The target is a 4-oxalocrotonate tautomerase from Sphingomonadales. The site considered here combines helical surfaces, around Thr33 to Phe37 and Ala84 to Ser96 in the sequences below, with nearby loops, including Tyr38 to Leu41 and the acidic N-terminal region.

Target sequence: MITTTGEEEMPLWTIYHPVDAYTPETKAEIAKTIVDFYPMLPAFYVGVVFHEMPRDRMFVSGKPTDDFVRIAVDHIARQFPEDALAQKWLNHVSASLAAFTSDLGYRWEVHFDETPFKFWRIQGYPAPLPDSETERKWKADDAASLYDFAA

Starting binder sequence: GPVSKRRFESIFWFAALWLSKREFPVRDEEIDDVDEEMDEVYEIVKEEGMTDEEALEFVMRRIRRLKRRLRERREQ

Predicted starting complex, target first:
């Protein structure tokens, strides 16, 4: 058996951006683009939070700025393998986000952190094991529900 | 509607990574085989006008097939 237990990707995307960078419609487009990076996951696992930053609340090089977008991503899974496949996905992610960042004239950075699977709770439940019957149900429902997790 | 190229790329690369983490890891020296598979799969998906859901299922099948071929090659 080559199935691995406890592997999961539960992304939370936090986007710090200038106050006037994005309309509500553009924010929806960005959020959809981000959800689309994770087609195997239940869509509700993917969270996107926008922080509108006035110039005096975002500093780069010690200077206030209004031309910078900072994206922090927390994945709930074992660490990204440092391999060519992961880099292909990261390249695609970066290219897809250029329309909302560099193409609009913003400097930008994105980074990915990983949080161990065991430190995650969804609606108070432990996250279901990857590719389990419960995870497939949650993906189909686009919602978490009670399950027997034999704590 | 038919899957866009950007959406196809999202599907392909995440599915490849997702399956690598769960089933059979792709080695770095095998990345060219994955690139070739991606190109072939995209041309089929485009020609047949597959939807997002059809493309996902097809991509999963094709990546699993590729992984079986790579496993066999490693075991020779």
């Amino acid at each position: 058996m080559i199935t691995t237990t406890g592997e999961e990707e539960m992304p939370l995307w936090t986007i710090y951006h200038p106050v006037d960078a994005y309309t509500p419609e553009t924010k929806a487009e960005i959020a959809k683009t981000i959800v689309d990076f994770y087609p195997m996951l239940p869509a509700f696992y993917v969270g996107v939070v926008f922080h509108e930053m006035p110039r005096d609340r975002m500093f780069v090089s010690g200077k206030p700025t209004d031309d910078f977008v900072r994206i922090a991503v927390d994945h709930i899974a074992r660490q990204f393998p440092e391999d060519a496949l992961a880099q292909k996905w990261l390249n695609h992610v970066s290219a897809s986000l250029a329309a909302f960042t560099s193409d609009l004239g913003y400097r930008w950075e994105v980074h990915f952190d990983e949080t161990p699977f065991k430190f995650w709770r969804i609606q108070g439940y432990p996250a279901p094991l990857p590719d389990s019957e419960t995870e497939r149900k949650w993906k189909a429902d686009d919602a978490a529900s009670l399950y027997d997790f034999a704590a | 509607g038919p899957v866009s190229k950007r959406r196809f790329e999202s599907i392909f690369w995440f599915a490849a990574l997702w399956l690598s983490k769960r089933e059979f890891p792709v080695r770095d020296e095998e990345i060219d085989d994955v690139d070739e598979e991606m190109d072939e799969v995209y041309e089929i998906v485009k020609e047949e006008g597959m939807t997002d859901e059809e493309a996902l299922e097809f991509v999963m099948r094709r990546i699993r097939r590729l992984k079986r071929r790579l496993r066999e090659r490693r075991e020779q």

The binder is a helical miniprotein of 76 residues. Its first helix runs along the site, and the following loop and second helix lie near the target's Asp83 to Lys88. Every structure and every verdict on binding here comes from computation, not experiment. Each design is made from, and compared with, the best one so far, called the parent. Mutations are always in the binder.

We begin with glutamine in place of Arg6, asparagine in place of Ser10 and valine in place of Ile11, a combination predicted to be harmful. On the first helix, Gln6 gains a hydrogen bond to the target's Ser96, and Val11 still meets Pro39. Asn10 keeps a side-chain hydrogen bond to the target's His92, but loses serine's backbone bond to it and presses against Asp36 and Phe37. Position 10 may be short of room, though the mutations cannot be judged separately.

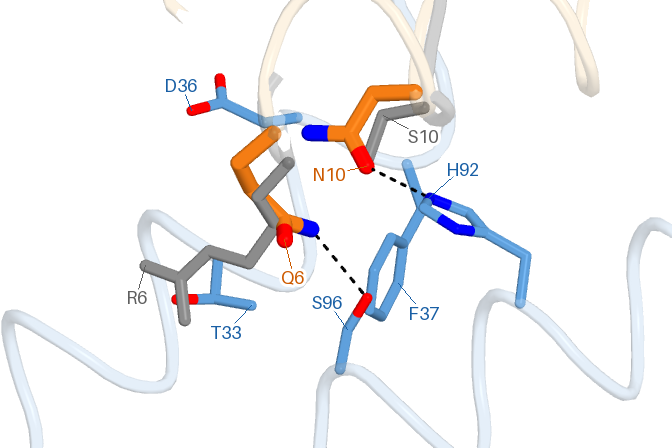
Asparagine in place of Ser10 and glutamine in place of Arg6 near the target's Asp36, Phe37, His92 and Ser96, with old side chains gray, new ones orange and target residues blue. Throughout, dashed lines are the polar contacts of just the one model drawn; a bond that most other predictions lack is treated as absent in the text.

Asparagine in place of Arg22 is predicted to be neutral. At the end of the first helix, the arginine forms a salt bridge with the target's Glu8 and a hydrogen bond to the backbone of Glu7, whereas asparagine only grazes that loop. These attractive-looking bonds apparently contribute little, perhaps because water competes for them.

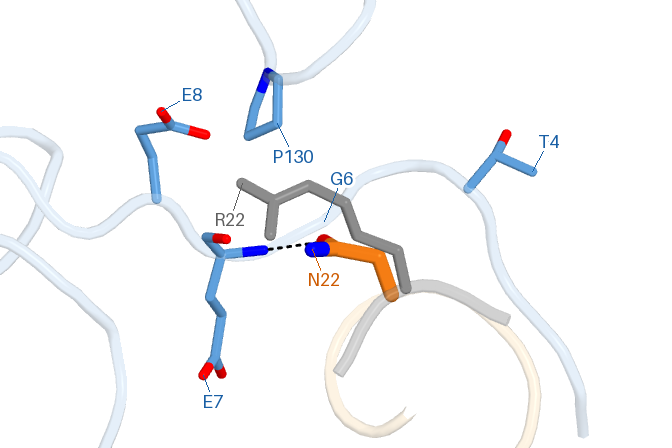
Asparagine in place of Arg22, beside the target's Glu7, Glu8 and Pro130.

With arginine in place of Lys21 and leucine in place of Phe24, computed binding is about unchanged. Lysine's salt bridge to the target's Glu9 gives way to faint contact with Ala77 through Phe80. Position 24, in the binder's loop, has no lasting contact in either form. The starting design remains the parent.

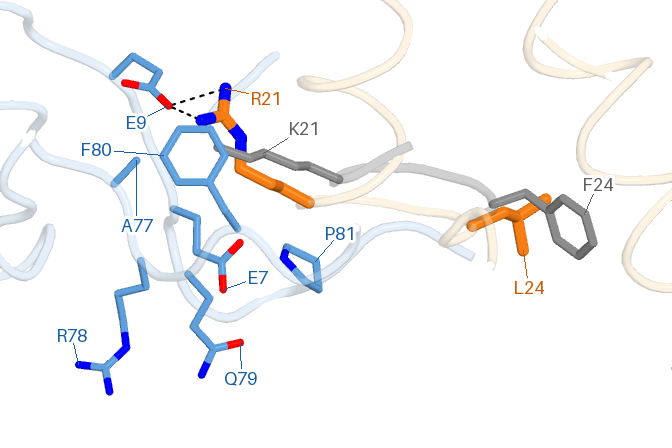
Arginine in place of Lys21 and leucine in place of Phe24, with the target's Glu9 and Ala77 to Pro81.

Tyrosine in place of Ile31 makes a far poorer predicted binder. From the second helix, isoleucine fits against the target's Ala84, Leu85 and Lys88. Tyrosine retains only Ala84, adding a hydrogen bond to its backbone. The binder's Trp13 also loses the target's Leu85 and His92, and its Phe14 loses Phe37, which suggests that the large ring disturbs the neighbouring packing.

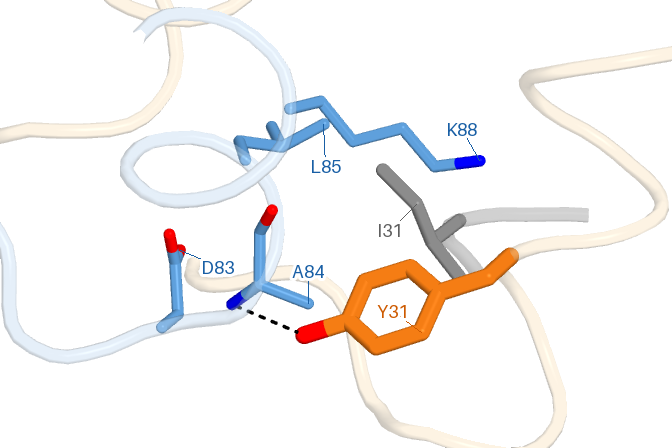
Tyrosine in place of Ile31, near the target's Ala84, Leu85 and Lys88.

Phenylalanine in place of Glu23, lysine in place of Phe24 and threonine in place of Ile31 are together predicted to be deleterious. Positions 23 and 24 stay clear of the target, while the smaller, more polar Thr31 only brushes Ala84 and Lys88. The binder's Trp13 and Leu17 both lose the target's Leu85, although its Val34 picks that residue up. Taken with the tyrosine result, this suggests that position 31 needs a medium-sized aliphatic side chain.

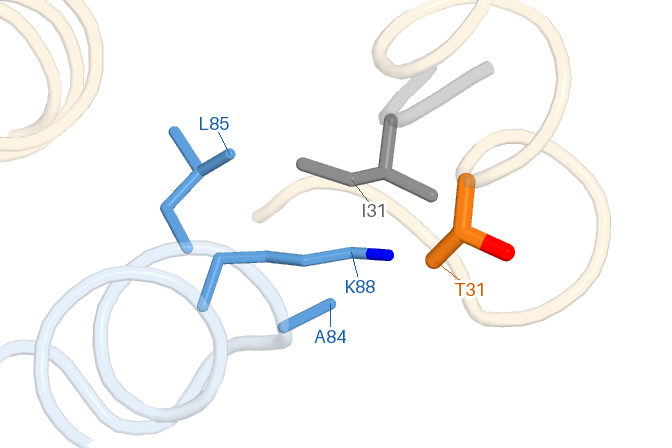
Threonine in place of Ile31, near the target's Ala84, Leu85 and Lys88.

Methionine in place of Arg7 is predicted to be beneficial, and this design becomes the parent. Early in the first helix, arginine makes a salt bridge and a hydrogen bond with the target's Asp36, while methionine simply rests against it. The contacts alone do not explain the gain. One possibility is that methionine covers this surface without the cost of stripping water from a charged group.

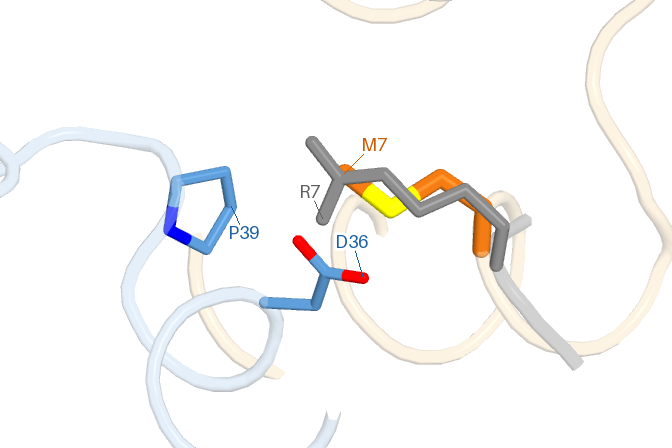
Methionine in place of Arg7, beside the target's Asp36 and Pro39.

Glutamine in place of Lys21 is predicted to be harmless, with no real gain either. In this parent, lysine lies against the target's Glu7 and Arg78 and bonds to the backbone of Gln79. Glutamine largely gives up those contacts, but also removes a positive charge close to Arg78. The effects may cancel, or may all be small.

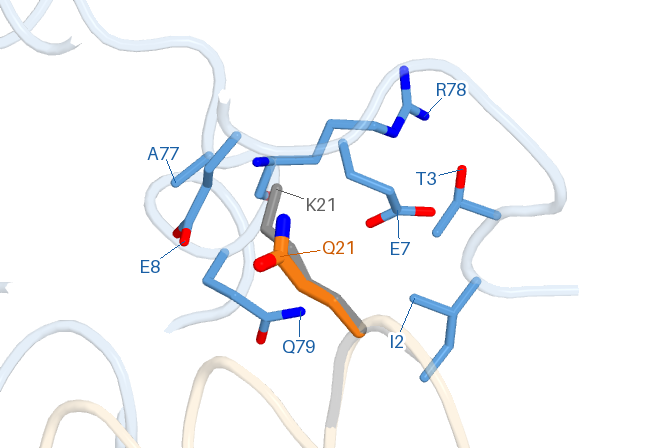
Glutamine in place of Lys21, near the target's Glu7, Arg78 and Gln79.

With tyrosine in place of Phe14 and glycine in place of Ala15, computed binding goes up, and both are carried forward. In the middle of the first helix, the new ring keeps phenylalanine's contacts with the target's Tyr38 to Leu41 and Trp89, though not those with Glu9 and Phe37. Gly15 lightly touches the target's Met40, and the binder's Ser10 gains a hydrogen bond to the backbone of Asp36. The helix may seat a little differently, but neither mutation can take the credit alone.

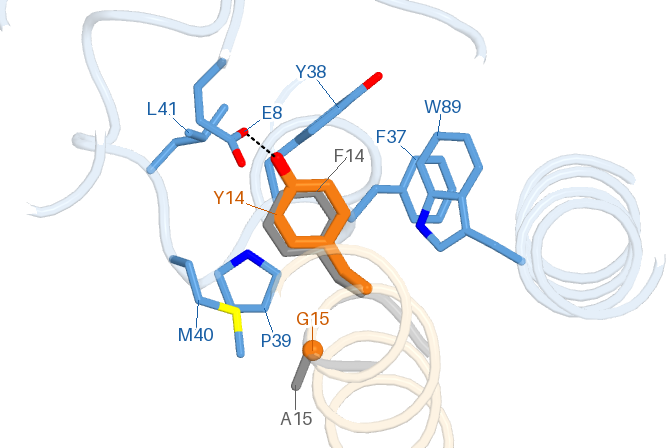
Tyrosine in place of Phe14 and glycine in place of Ala15, with the target's Phe37 to Leu41 and Trp89.

Arginine in place of Pro25, glutamate in place of Tyr42 and methionine in place of Lys67 give a better predicted binder, which becomes the new parent. Proline has no lasting contact, but Arg25 reaches from the loop to lie against the target's Ile2 and form a salt bridge with Asp83. Nearby, the binder's Val26 gains contact with the target's Leu85. A positive charge suits this acidic spot and is the most visible explanation, although positions 42 and 67, away from the interface, could act through the fold.

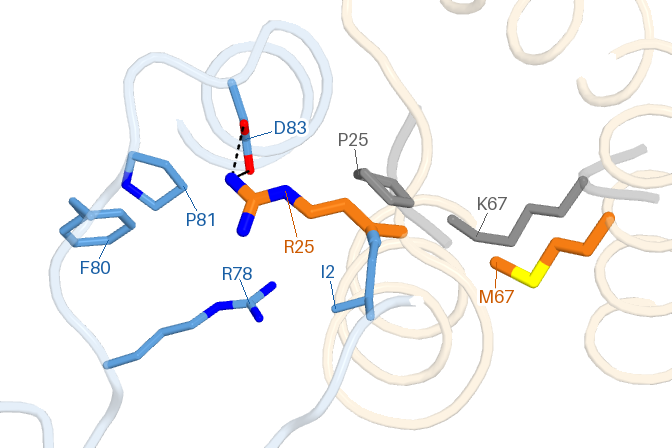
Arginine in place of Pro25 and methionine in place of Lys67, with the target's Ile2, Pro81 and Asp83.

Phenylalanine in place of Leu17, threonine in place of Lys21 and asparagine in place of Asp28 make a design that is inferior by the score. Leucine sits among the target's Leu85, Ala86 and Trp89, whereas the ring keeps Ala86 and trades the others for Phe80 and Pro81. Thr21 loses the salt bridge that this parent makes to the target's Glu9. Asn28, on the second helix, keeps its contacts and removes a like-charge pairing with the target's Asp83, so the altered packing at position 17 is the likelier cause.

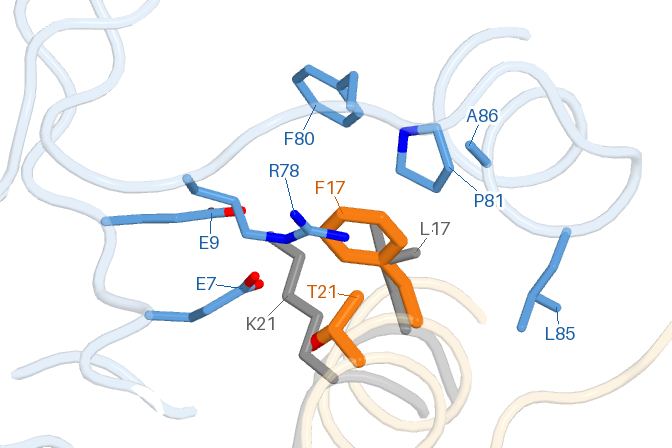
Phenylalanine in place of Leu17 and threonine in place of Lys21, near the target's Glu9, Phe80, Pro81, Leu85 and Ala86.

Computed binding goes down with glutamate in place of Met7, asparagine in place of Ser20 and lysine in place of Arg22. The binder's Glu7 finds a salt bridge to the target's Lys32, but puts a negative charge beside Asp36. Asn20 leans on the target's Leu85, while the binder's Val26 loses it, and Lys22 drops the bridge to Glu8. Since that bridge was dispensable earlier, charge repulsion or crowding at Leu85 seems more plausible.

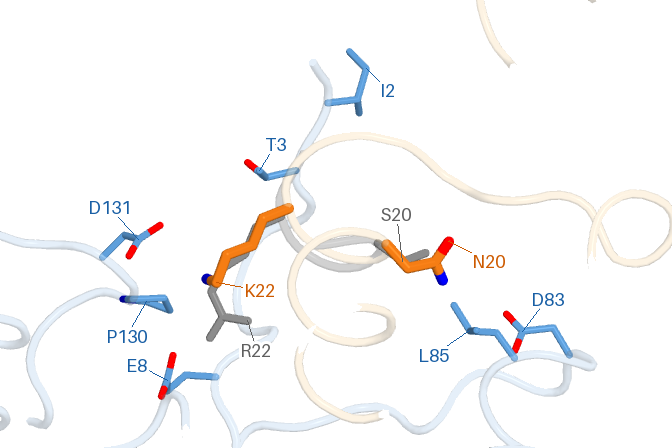
Lysine in place of Arg22 and asparagine in place of Ser20, with the target's Glu8, Leu85 and Pro130.

Threonine in place of Leu17 and phenylalanine in place of Asp35 are predicted to be very harmful. The short, polar Thr17 keeps the target's Leu85 but no longer reaches Ala86 or Trp89. On the second helix, Phe35 replaces a salt bridge to the target's Lys88 with simple packing. Either the underfilled hydrophobic patch or the lost charge pair could be responsible.

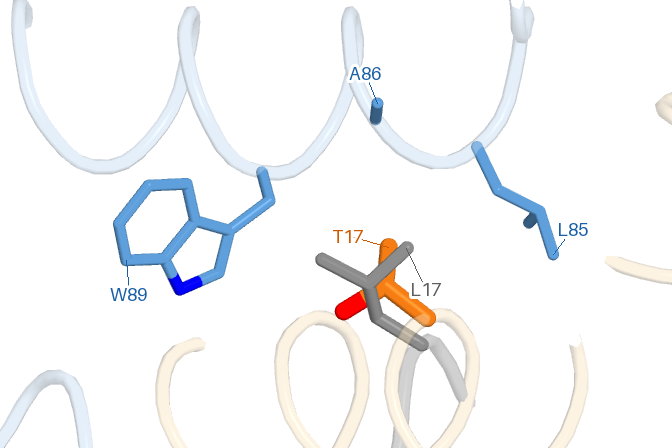
Threonine in place of Leu17, near the target's Leu85, Ala86 and Trp89.

Leucine in place of Glu9, glutamine in place of Trp13 and histidine in place of Arg25 yield a poorer predicted binder. The binder's Leu9 still touches the target's His92 but cannot hydrogen-bond to it. Gln13 keeps the target's Lys88 and Trp89 while losing Leu85, probably for want of the broad indole ring. His25 loses both Ile2 and the salt bridge to Asp83. Each mutation gives something up, so the cost cannot be apportioned.

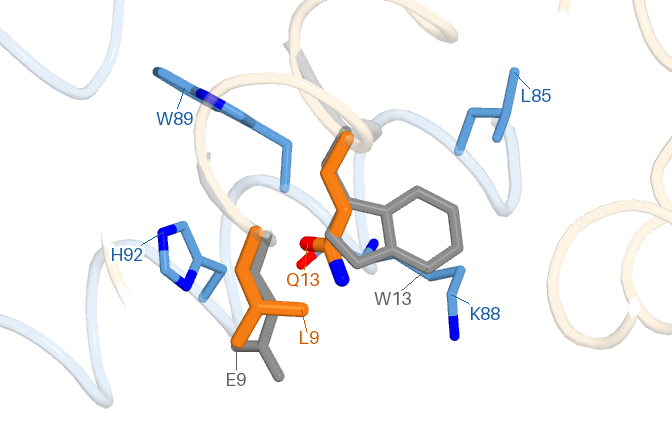
Glutamine in place of Trp13 and leucine in place of Glu9, beside the target's Leu85, Lys88, Trp89 and His92.

With glutamine in place of Ile11, tryptophan in place of Lys21 and phenylalanine in place of Leu56, computed binding goes down sharply. Gln11 nearly loses the target's Pro39, and Trp21 exchanges the bridge to Glu9 for contact with Pro81. From the third helix, Phe56 meets the target's Pro39 as well as Met40. The whole binder shifts, and its Tyr14 and Arg25 lose their links to Leu41 and Asp83, respectively. The added bulk may be levering it out of position.

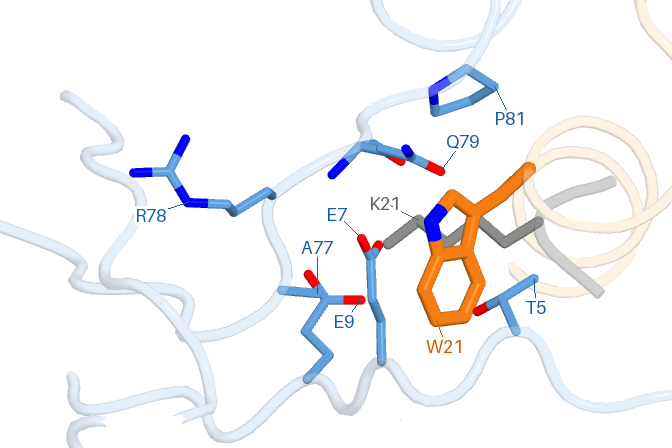
Tryptophan in place of Lys21, near the target's Glu9, Arg78 and Pro81.

Alanine in place of Arg6 and glutamine in place of Lys21 are predicted to be neutral. Position 6 exchanges contacts with the target's Thr33 and Ser96 for a backbone hydrogen bond to His92. Gln21 settles against the target's Phe80 and gives up the bridge to Glu9. Neither positive charge appears essential, and the parent stays.

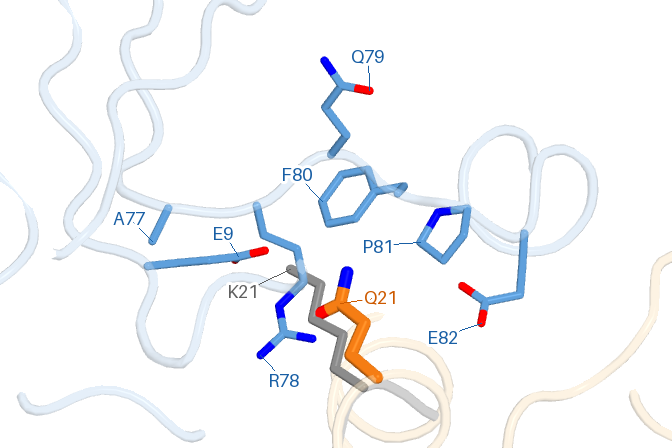
Glutamine in place of Lys21, near the target's Glu9 and Phe80.

Glutamate in place of Ser10 and isoleucine in place of Val26 are predicted to be strongly deleterious. Ile26 meets the target's Leu85 just as valine does. Glu10 keeps a hydrogen bond to the target's His92, but loses serine's backbone bond to that residue and its bond to the Asp36 backbone, and pushes against Asp36 and Phe37. As with asparagine, a larger side chain seems to fit badly here, and the negative charge may add to the problem.

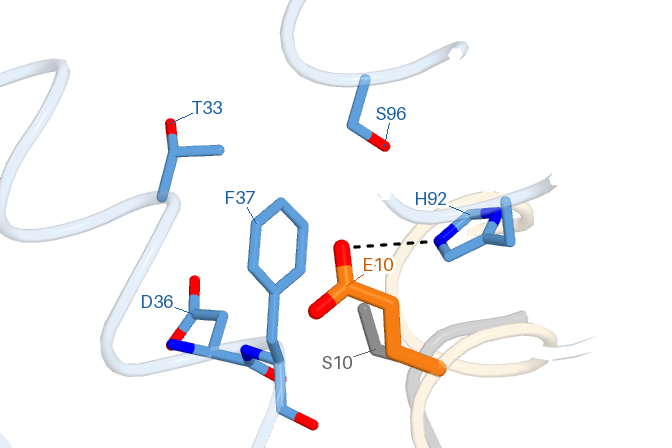
Glutamate in place of Ser10, among the target's Asp36, Phe37 and His92.

Phenylalanine in place of Tyr14 and lysine in place of Arg25 leave computed binding about level. Phe14 keeps all the ring's packing and loses only the hydrogen bond that tyrosine makes to the target's Glu9 in this parent. Lys25 preserves the bridge to the target's Asp83 without touching Ile2. The hydroxyl therefore seems dispensable, which cautions against crediting it with the earlier gain.

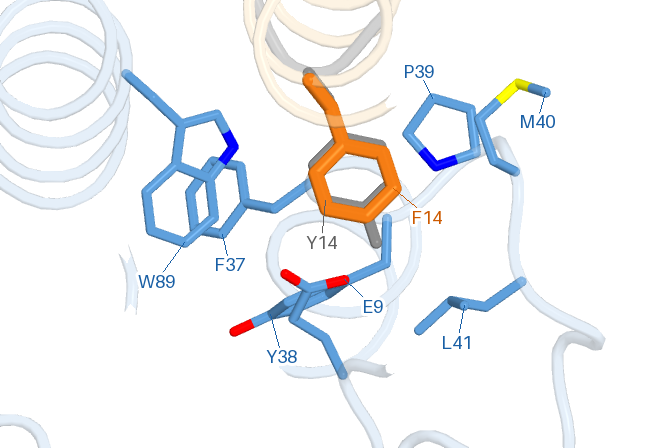
Phenylalanine in place of Tyr14, with the target's Glu9, Tyr38 to Leu41 and Trp89.

The best design overall is thus the standing parent, carrying Met7, Tyr14, Gly15, Arg25, Glu42 and Met67. It is a far better predicted binder than the start, and its interface is modelled with confidence.

Final binder sequence: GPVSKRMFESIFWYGALWLSKREFRVRDEEIDDVDEEMDEVEEIVKEEGMTDEEALEFVMRRIRRLMRRLRERREQ

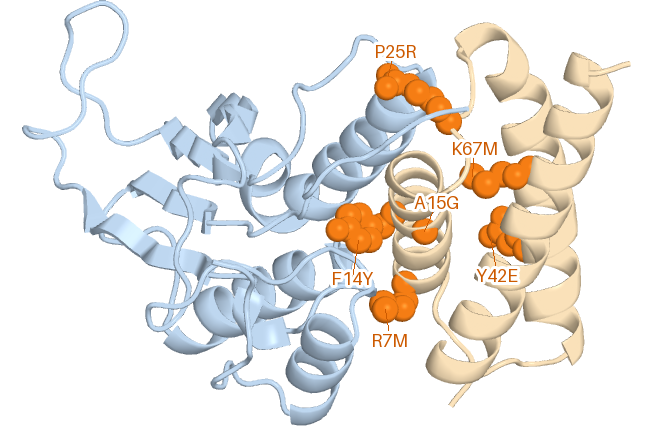
The final complex, with the target pale blue, the binder pale orange and side chains that differ from the start as orange spheres.

For this target, the predictions favor a closely fitted hydrophobic core. Binder Trp13, Leu17 and Ile31 cover the target's helix from Ala84 to Trp89, while an aromatic ring at 14, tyrosine or phenylalanine, meets Tyr38 to Leu41 and Trp89. Binder Ile11 and Leu56 adjoin the target's Pro39 and Met40. Around this core, the favored binder residues are a small serine at 10 to bond with His92, methionine at 7 beside Asp36, arginine or lysine at 25 facing Asp83, and aspartate at 35 facing Lys88. Most of these preferences are inferred from combined mutations, with the firmest evidence at 7 and 31.

The predictions argue against aromatic or small polar residues at 17 and 31, larger residues at 10, negative charge beside the target's Asp36, and added bulk at 21 and 56 together. Binder positions 6, 21 and 22 tolerate some smaller, uncharged replacements, so a salt bridge seen in a model is not necessarily one worth keeping.